User: The target is the bacterial transcriptional repressor HspR, and the binder is a 93-residue minibinder.

Target sequence: MNEEKHRPRYVIHIAAELVGVKTHTLRYYERSGLVKPQRSPGNIRLYSEDDLETLRRVRNLMDDLGVNMAGVEVINNMLEKMTEMAREVDRLHAELRRLQQE

Starting design: SIGVIKRAIKIYLAVPKIFELFIALSIAQDASRSGSKDKKKKGKKRMKELEKSIKKRKKALKKMYDKEKDKANKALAKKYLAEIDSVLAFIAQ

Modelled complex:
């Protein structure tokens, strides 16, 4: 795990080029809640590597699979919830092992 | 208790399978709204199959909820049943 993946790095024009979309598309994704880039003191959007990974997934769903924005939002929300559930299962398995090793 | 923890794990593991089906359903729903007449028909057939599978798995989770005696586990199952119903209602629009 690399904490640098969360560090804000890219202004919108660079992020758009790296993801392969137009800047207005990134603004649309932000308004839809699919990405939340940090802001510099001058109110300039700064995207992290983690943001780019999310944006590439959104682009692939829309361009390659033909999923509309509402469908992408549902899919991303479901993926986040599945990740949370996996963490809870891991925690509970660890607790179960602790209790069974008395 | 060990029994409470095991049942919590079972509840948590039941829900990702339902969410995987919702993801497939969202993709099939978009396919059913575009393209040729054949693609729309195949998409709608796929949607019906996925909805049936979701409802079957929801029914299994409902049984776990009905039988659950631990308050925290029961609330957890109730929360996910409500989320599943909300997504089913959204998709039916």
């Amino acid at each position: 795990m690399n904490e640098e993946k969360h560090r804000p790095r890219y202004v919108i024009h660079i992020a758009a080029e790296l993801v392969g979309v137009k800047t207005h598309t990134l603004r649309y994704y932000e308004r839809s809640g699919l990405v939340k880039p940090q802001r510099s003191p001058g109110n300039i959007r700064l995207y992290s590597e983690d943001d780019l990974e999310t944006l590439r997934r959104v682009r692939n769903l829309m361009d390659d699979l033909g999923v509309n924005m509402a469908g992408v939002e549902v899919i991303n929300n479901m993926l986040e919830k599945m990740t949370e559930m996996a963490r809870e299962v891991d925690r509970l398995h660890a607790e179960l092992r602790r209790l069974q090793q008395e | 208790s060990i029994g409470v923890i095991k049942r919590a794990i079972k509840i948590y593991l039941a829900v990702p399978k339902i969410f995987e089906l919702f993801i497939a359903l969202s993709i099939a729903q978009d396919a059913s709204r575009s393209g040729s007449k054949d693609k729309k028909k195949k998409g709608k057939k796929r949607m019906k199959e996925l909805e049936k599978s979701i409802k079957k798995r929801k029914k299994a989770l409902k049984k776990m909820y009905d039988k659950e005696k631990d308050k925290a586990n029961k609330a957890l199952a109730k929360k996910y049943l409500a989320e599943i119903d909300s997504v089913l209602a959204f998709i039916a629009q």

How does this design sit on the target?

Model: The binder's first helix lies along a largely helical, hydrophobic stretch of HspR. Binder Ile2, Ile5 and Ile9 meet the target's leucine-rich end, Pro16 and Phe19 face its methionines, and Asp30 reaches a loop. The binder's third helix adds Tyr80, Glu83, Val87 and Phe90. Every structure and binding outcome here is computed, not measured.

Each candidate is built on and compared with the template, the best design so far. Replacements carry forward only when a candidate improves on it.

User: Binder Asp30 touches target Val67 and hydrogen-bonds to the backbone of Asn68. Is D30A enhancing, neutral or detrimental for affinity?

Model: Strongly enhancing, by prediction. Ala30 gives up the hydrogen bond and rests against target Gly66 and Val67. Binder Ile27 gains target Leu61, while binder Val87 loses target Met78. A methyl group is probably easier to bury here than a carboxylate, which must shed water. This candidate becomes the template.

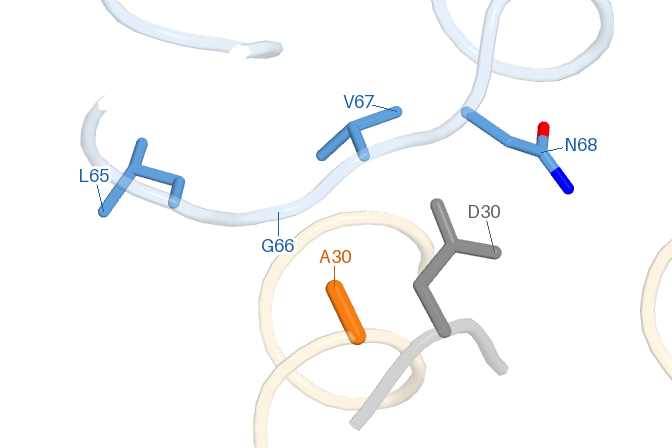
D30A beside target Gly66, Val67 and Asn68, with the old side chain gray, the new one orange and target residues blue. Throughout, dashed lines are the polar contacts of just the one model drawn; a bond that most other predictions lack is treated as absent in the text.

User: Binder Tyr80 lies against target Met85. What happens to binding with Y80L?

Model: Predicted binding gets weaker. Leu80 only grazes Met85, and binder Pro16 and Ala30 lose target Met82 and Gly66, respectively. An aromatic ring likely covers the methionine better than the shorter leucine can.

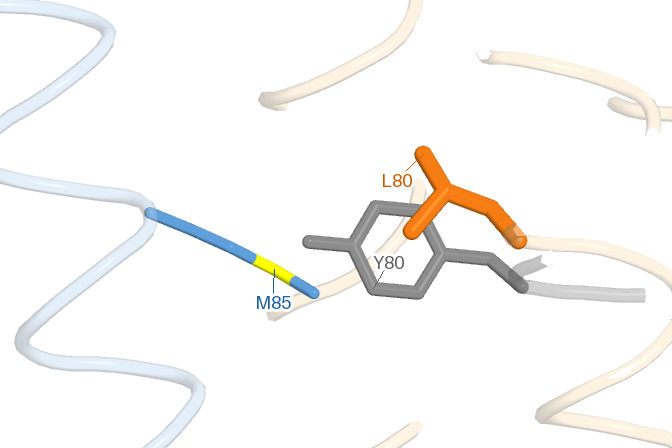
Y80L beside target Met85.

User: Binder Ile2 contacts target Leu96 and Leu99. Does I2K lose or gain affinity?

Model: Neither, in the prediction. Lys2 keeps both leucines and adds target Gln100, while binder Val87 regains target Met78. This position at the helix tip seems undemanding.

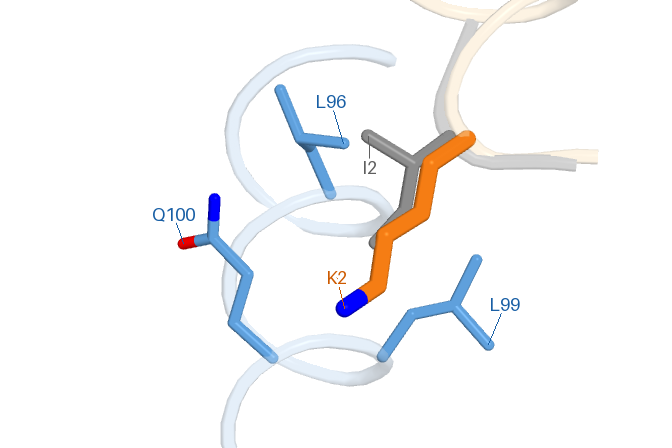
I2K near target Leu96, Leu99 and Gln100.

User: Binder Glu83 forms a salt bridge with target Lys81. Is the E83Q version a better binder than the template?

Model: No, they are predicted to be on par. Gln83 still lies against Lys81 and hydrogen-bonds to it, though binder Ala30 loses target Gly66. A neutral polar partner appears sufficient for this lysine.

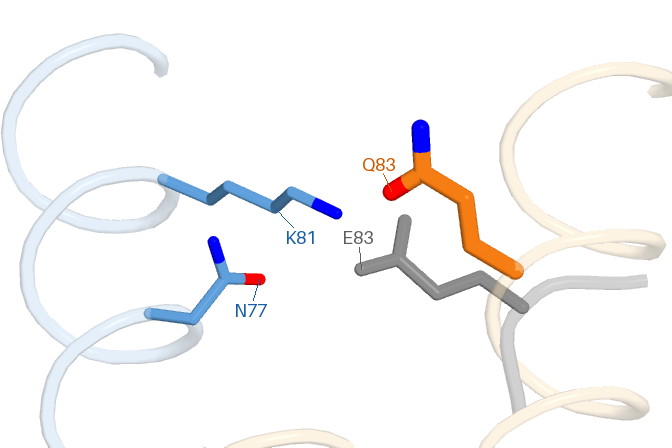
E83Q with target Asn77 and Lys81.

User: Binder Ile23 sits against target Ile75 and Leu79. What would you expect I23L to do to binding strength?

Model: Probably weaken it, according to the prediction. Leu23 keeps Ile75 but loses Leu79, and binder Ile27 parts from target Leu61. Leucine and isoleucine are equal in size, so the location of the branch likely matters to the fit.

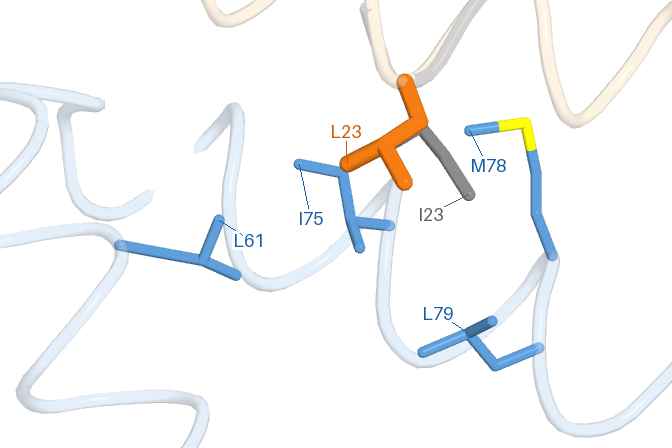
I23L among target Leu61, Ile75, Met78 and Leu79.

User: Binder Ile2 meets target Leu96 and Leu99, and binder Tyr80 meets target Met85. Is the interaction likely to be reinforced by I2V with Y80E?

Model: No, it is predicted to be undermined. Val2 retains only Leu96, while Glu80 keeps Met85 and forms a salt bridge with target Lys81. Binder Ile23 gains target Met78, but binder Phe19, Ala30 and Phe90 lose target Met85, Gly66 and Ala70, respectively. Given Y80L, the missing ring is the likelier cause, though neither replacement is isolated.

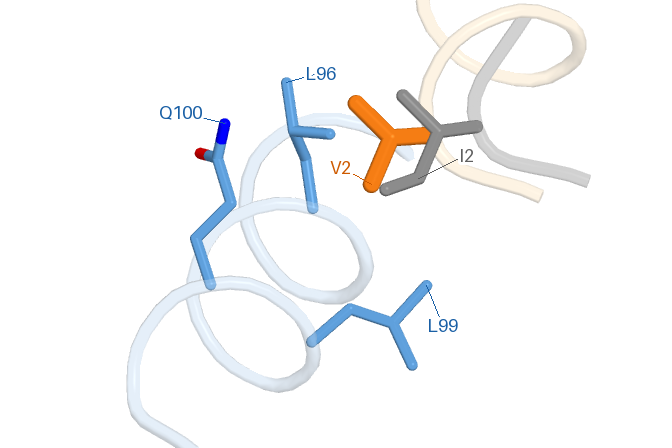
I2V near target Leu96, Leu99 and Gln100.

User: Binder Ile23 touches target Ile75 and Leu79, and binder Phe90 touches target Ala70 and Val74. How would you classify I23L with F90V?

Model: Detrimental to modelled affinity. Leu23 holds only Ile75, and Val90 only Val74. Binder Val87 picks up target Val74, but binder Phe19 and Glu20 lose target Lys81 and Met82, respectively. I23L is unfavorable alone, so the effect of F90V remains unclear.

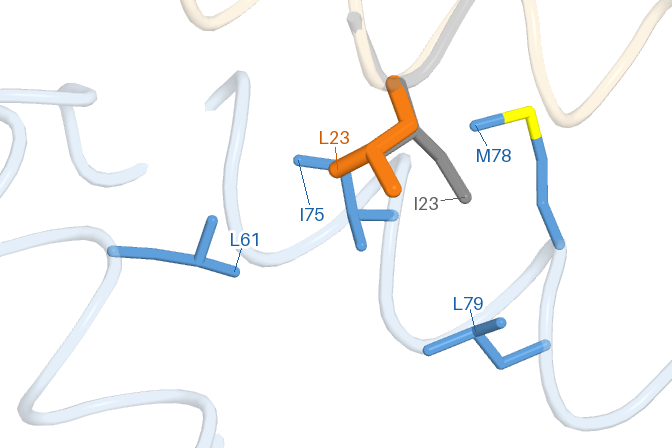
I23L with target Ile75, Met78 and Leu79.

User: Binder Ile5 rests on target Leu92 and Leu96. What happens if we go with I5R?

Model: Nothing really; predicted binding is roughly unchanged. Arg5 keeps both leucines, reaches target Leu99 and forms a salt bridge with Glu95. The cost of desolvating and ordering a flexible, charged side chain may cancel those gains.

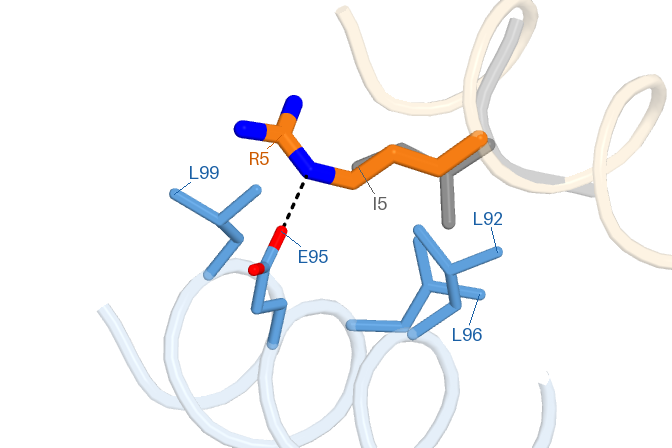
I5R beside target Leu92, Glu95, Leu96 and Leu99.

User: Binder Tyr12 spans target Met85, Glu88, Val89 and Leu92, and binder Phe22 touches target Met78. Does Y12R with F22L lose or gain affinity?

Model: It gains predicted affinity and becomes the template, with D30A retained. Arg12 keeps all of tyrosine's partners except Met85, and Leu22 still touches Met78. Binder Ile23 and Val87 now reach Met78 too, and Val87 adds target Val74. The smaller leucine may let neighbors settle closer, or arginine may suit the acidic Glu88, but neither replacement can take sole credit.

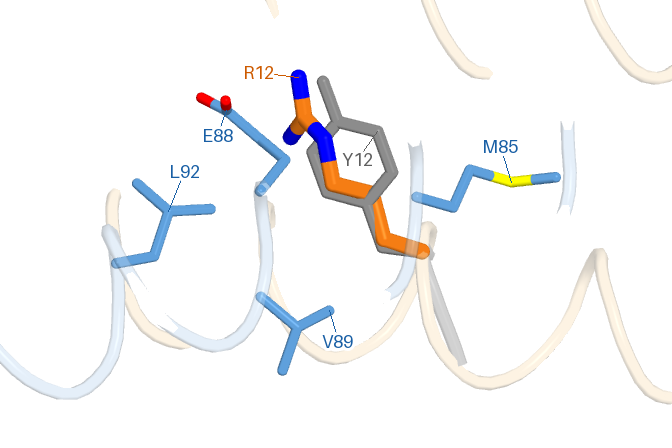
Y12R facing target Met85, Glu88, Val89 and Leu92.

User: Binder Pro16 contacts target Met82 and Met85, and binder Ile27 contacts target Leu61 and Leu65. Does P16K with I27A make a better binder?

Model: No, a poorer one is predicted. Lys16 keeps only Met82, although binder Arg12 picks up Met85. Ala27 loses Leu61 and scarcely reaches Leu65. Uncovering those leucines is a plausible cause, but the new charge beside a methionine could also contribute.

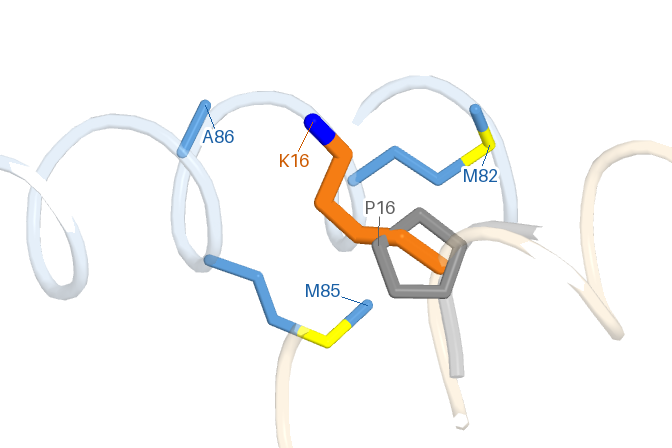
P16K near target Met82, Met85 and Ala86.

User: Binder Ile2 lies on target Leu96 and Leu99, and binder Ser26 on target Ile75. What should I2S with S26Q do to binding strength?

Model: Probably nothing, as modelled. Ser2 merely brushes Leu96, while Gln26 keeps Ile75 and hydrogen-bonds to the backbone of target Gly71. Binder Arg12 gains target Met85. Either both positions are tolerant, or a loss at one offsets a gain at the other.

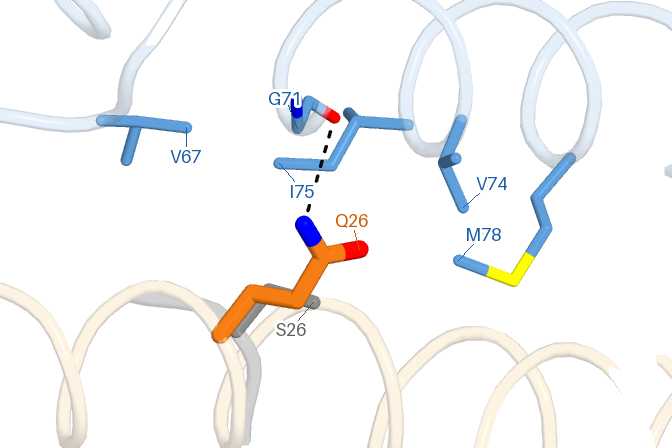
S26Q among target Val67, Gly71, Val74 and Ile75.

User: Binder Glu20 touches target Met82, and binder Ser26 touches target Ile75. Is E20R with S26E likely to reinforce the interaction?

Model: No, the prediction leaves it about as is. Arg20 keeps Met82, Glu26 contacts target Val67, Gly71 and Ile75, and binder Arg12 gains target Met85. The side chains may touch through their carbon stems and leave their charges in water.

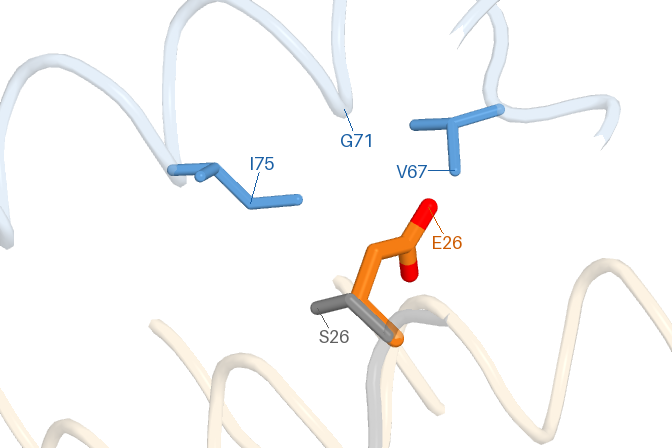
S26E beside target Val67, Gly71 and Ile75.

User: Staying with binder Ser26 against target Ile75, is S26I alone enhancing, neutral or detrimental?

Model: Neutral for computed affinity. Ile26 keeps Ile75 and adds target Val74. Extra hydrophobic bulk brings no clear benefit, suggesting that little depends on this side chain.

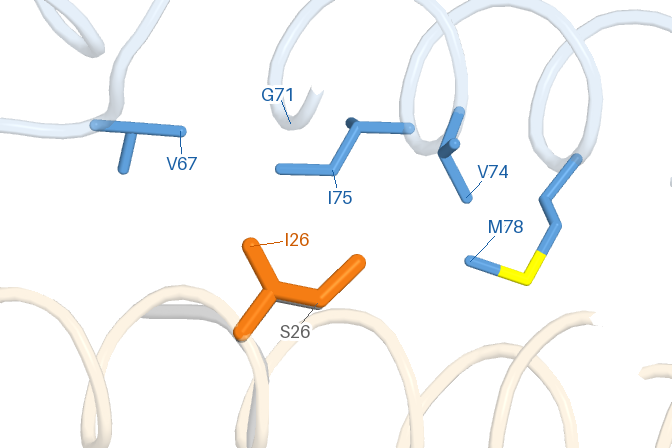
S26I near target Gly71, Val74, Ile75 and Met78.

User: Binder Arg12 meets target Glu88, Val89 and Leu92, and binder Tyr80 meets target Met85. What happens with R12Y and Y80F together?

Model: Predicted binding hardly moves. Tyr12 keeps arginine's partners and regains Met85, which Phe80 also contacts. This suggests that the ring at 80 matters more than its hydroxyl. It also hints that F22L drives the earlier gain, although the paired replacements could mask each other.

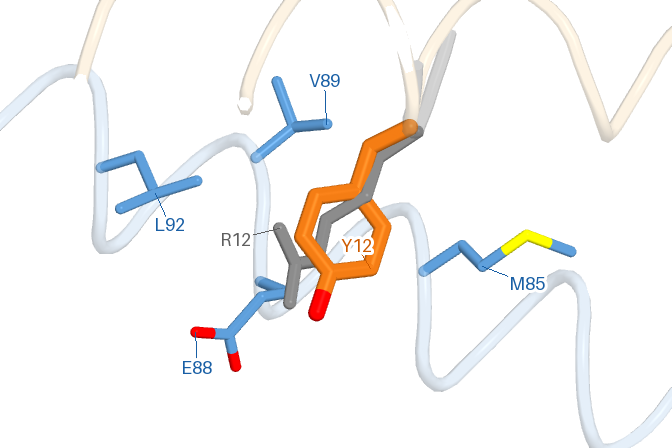
R12Y facing target Met85, Glu88, Val89 and Leu92.

User: Binder Pro16 sits against target Met82 and Met85. Does P16Y lose or gain affinity relative to the template?

Model: Neither gain nor loss is predicted. Tyr16 contacts only Met82, as Lys16 does, so the contact with Met85 seems dispensable here. That points toward I27A in the earlier pair, without clearing lysine's charge.

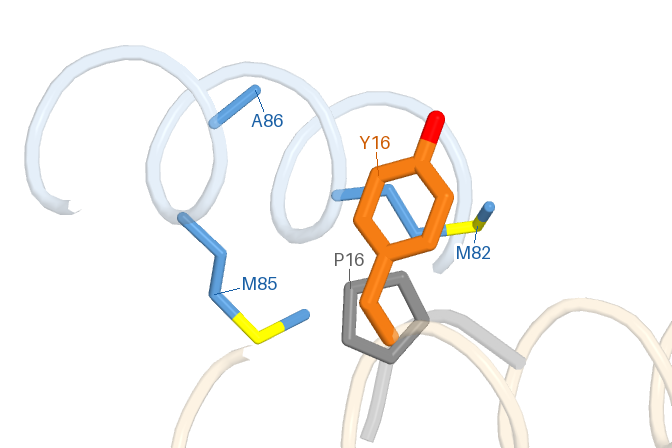
P16Y near target Met82, Met85 and Ala86.

User: Binder Ile9 touches target Leu92 and His93. Is the I9V candidate a better binder?

Model: No, the two are level in the prediction. Val9 reaches the same residues, so isoleucine's extra carbon appears unnecessary.

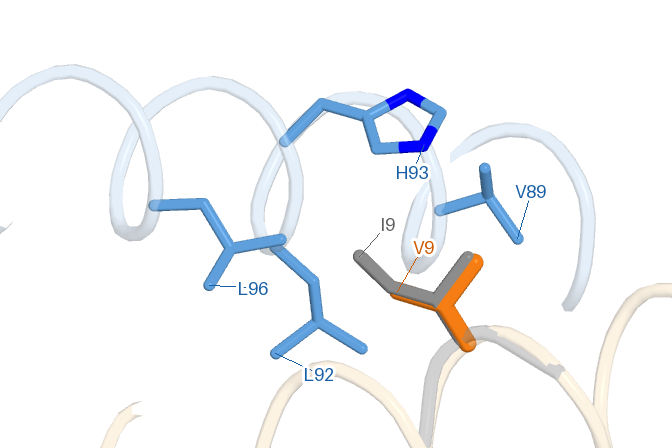
I9V among target Val89, Leu92, His93 and Leu96.

User: Binder Arg12 lies along target Glu88, Val89 and Leu92. What would you expect from R12K?

Model: Essentially no change in predicted binding. Lys12 keeps those contacts and adds a salt bridge with Glu88. Arginine, lysine and tyrosine all cover Val89 and Leu92, which may matter more than charge pairing.

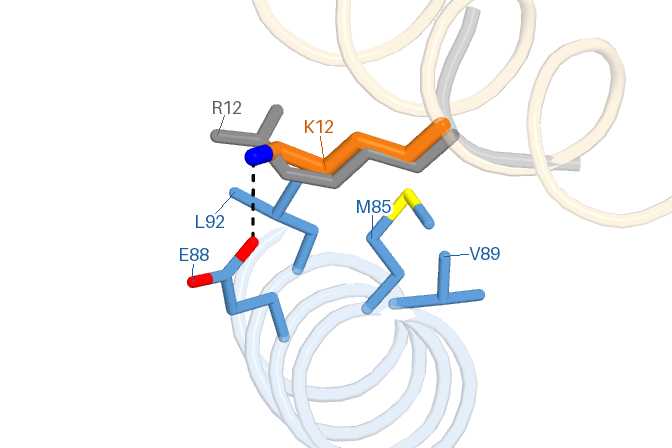
R12K beside target Glu88, Val89 and Leu92.

User: Binder Ile27 rests on target Leu61 and Leu65, and binder Ala31 just skims Leu65. Is the interaction likely to be reinforced by I27W with A31Q?

Model: No, it is predicted to be severely undermined. Trp27 still touches both leucines, but Gln31 finds no lasting contact, and binder Ser26 and Ala30 lose target Ile75 and Val67, respectively. Added bulk probably props this end of the helix away from the target, though either replacement could be responsible.

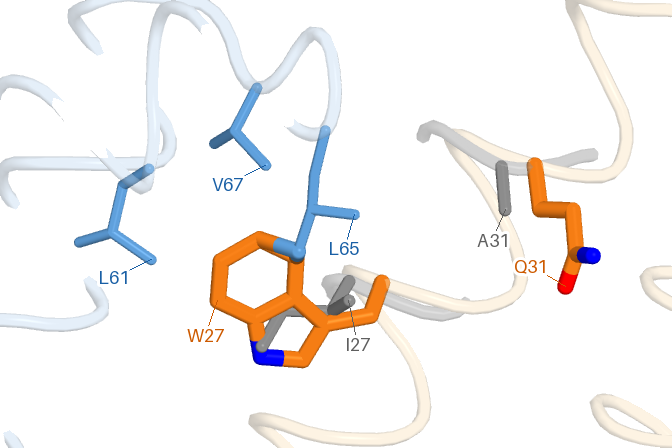
I27W and A31Q near target Leu61, Leu65 and Val67.

User: Which design is best overall?

Model: The template carrying D30A, Y12R and F22L. It is predicted to bind far better than the starting design, and its interface is modelled with confidence.

Final sequence: SIGVIKRAIKIRLAVPKIFELLIALSIAQAASRSGSKDKKKKGKKRMKELEKSIKKRKKALKKMYDKEKDKANKALAKKYLAEIDSVLAFIAQ

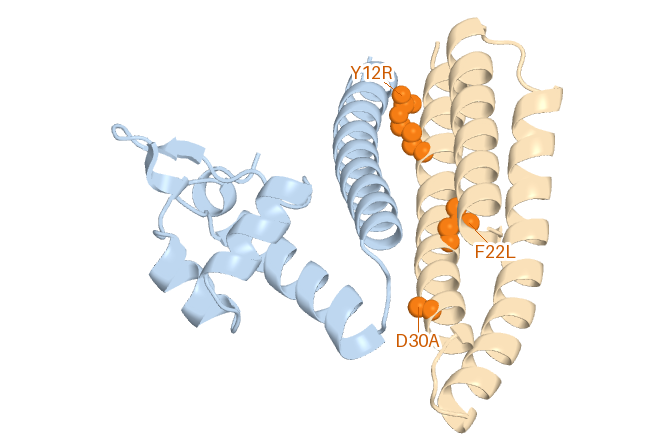
The whole final complex, with the target pale blue, the binder pale orange and the side chains changed by Y12R, F22L and D30A as orange spheres.

User: What does this target want from a binder?

Model: The predictions favor a long, closely fitted hydrophobic face, with binder Phe19 amid target Met78, Met82 and Met85. The clearest preferences in the binder are alanine over aspartate at 30, against the target loop; isoleucine over leucine at 23, against target Ile75 and Leu79; and an aromatic ring at 80, against target Met85. With less certainty, paired replacements favor leucine at 22, a medium-sized hydrophobic residue at 27 and a small one at 31. Binder position 12 accepts arginine, lysine and probably tyrosine.

Binder positions 2, 5, 9, 16, 20, 26 and 83 show some latitude, and added salt bridges or hydrogen bonds bring no clear predicted gain. The changes to avoid are an acidic side chain at 30, loss of the ring at 80, altered branching at 23, and probably either hollowing out or crowding the region around 27.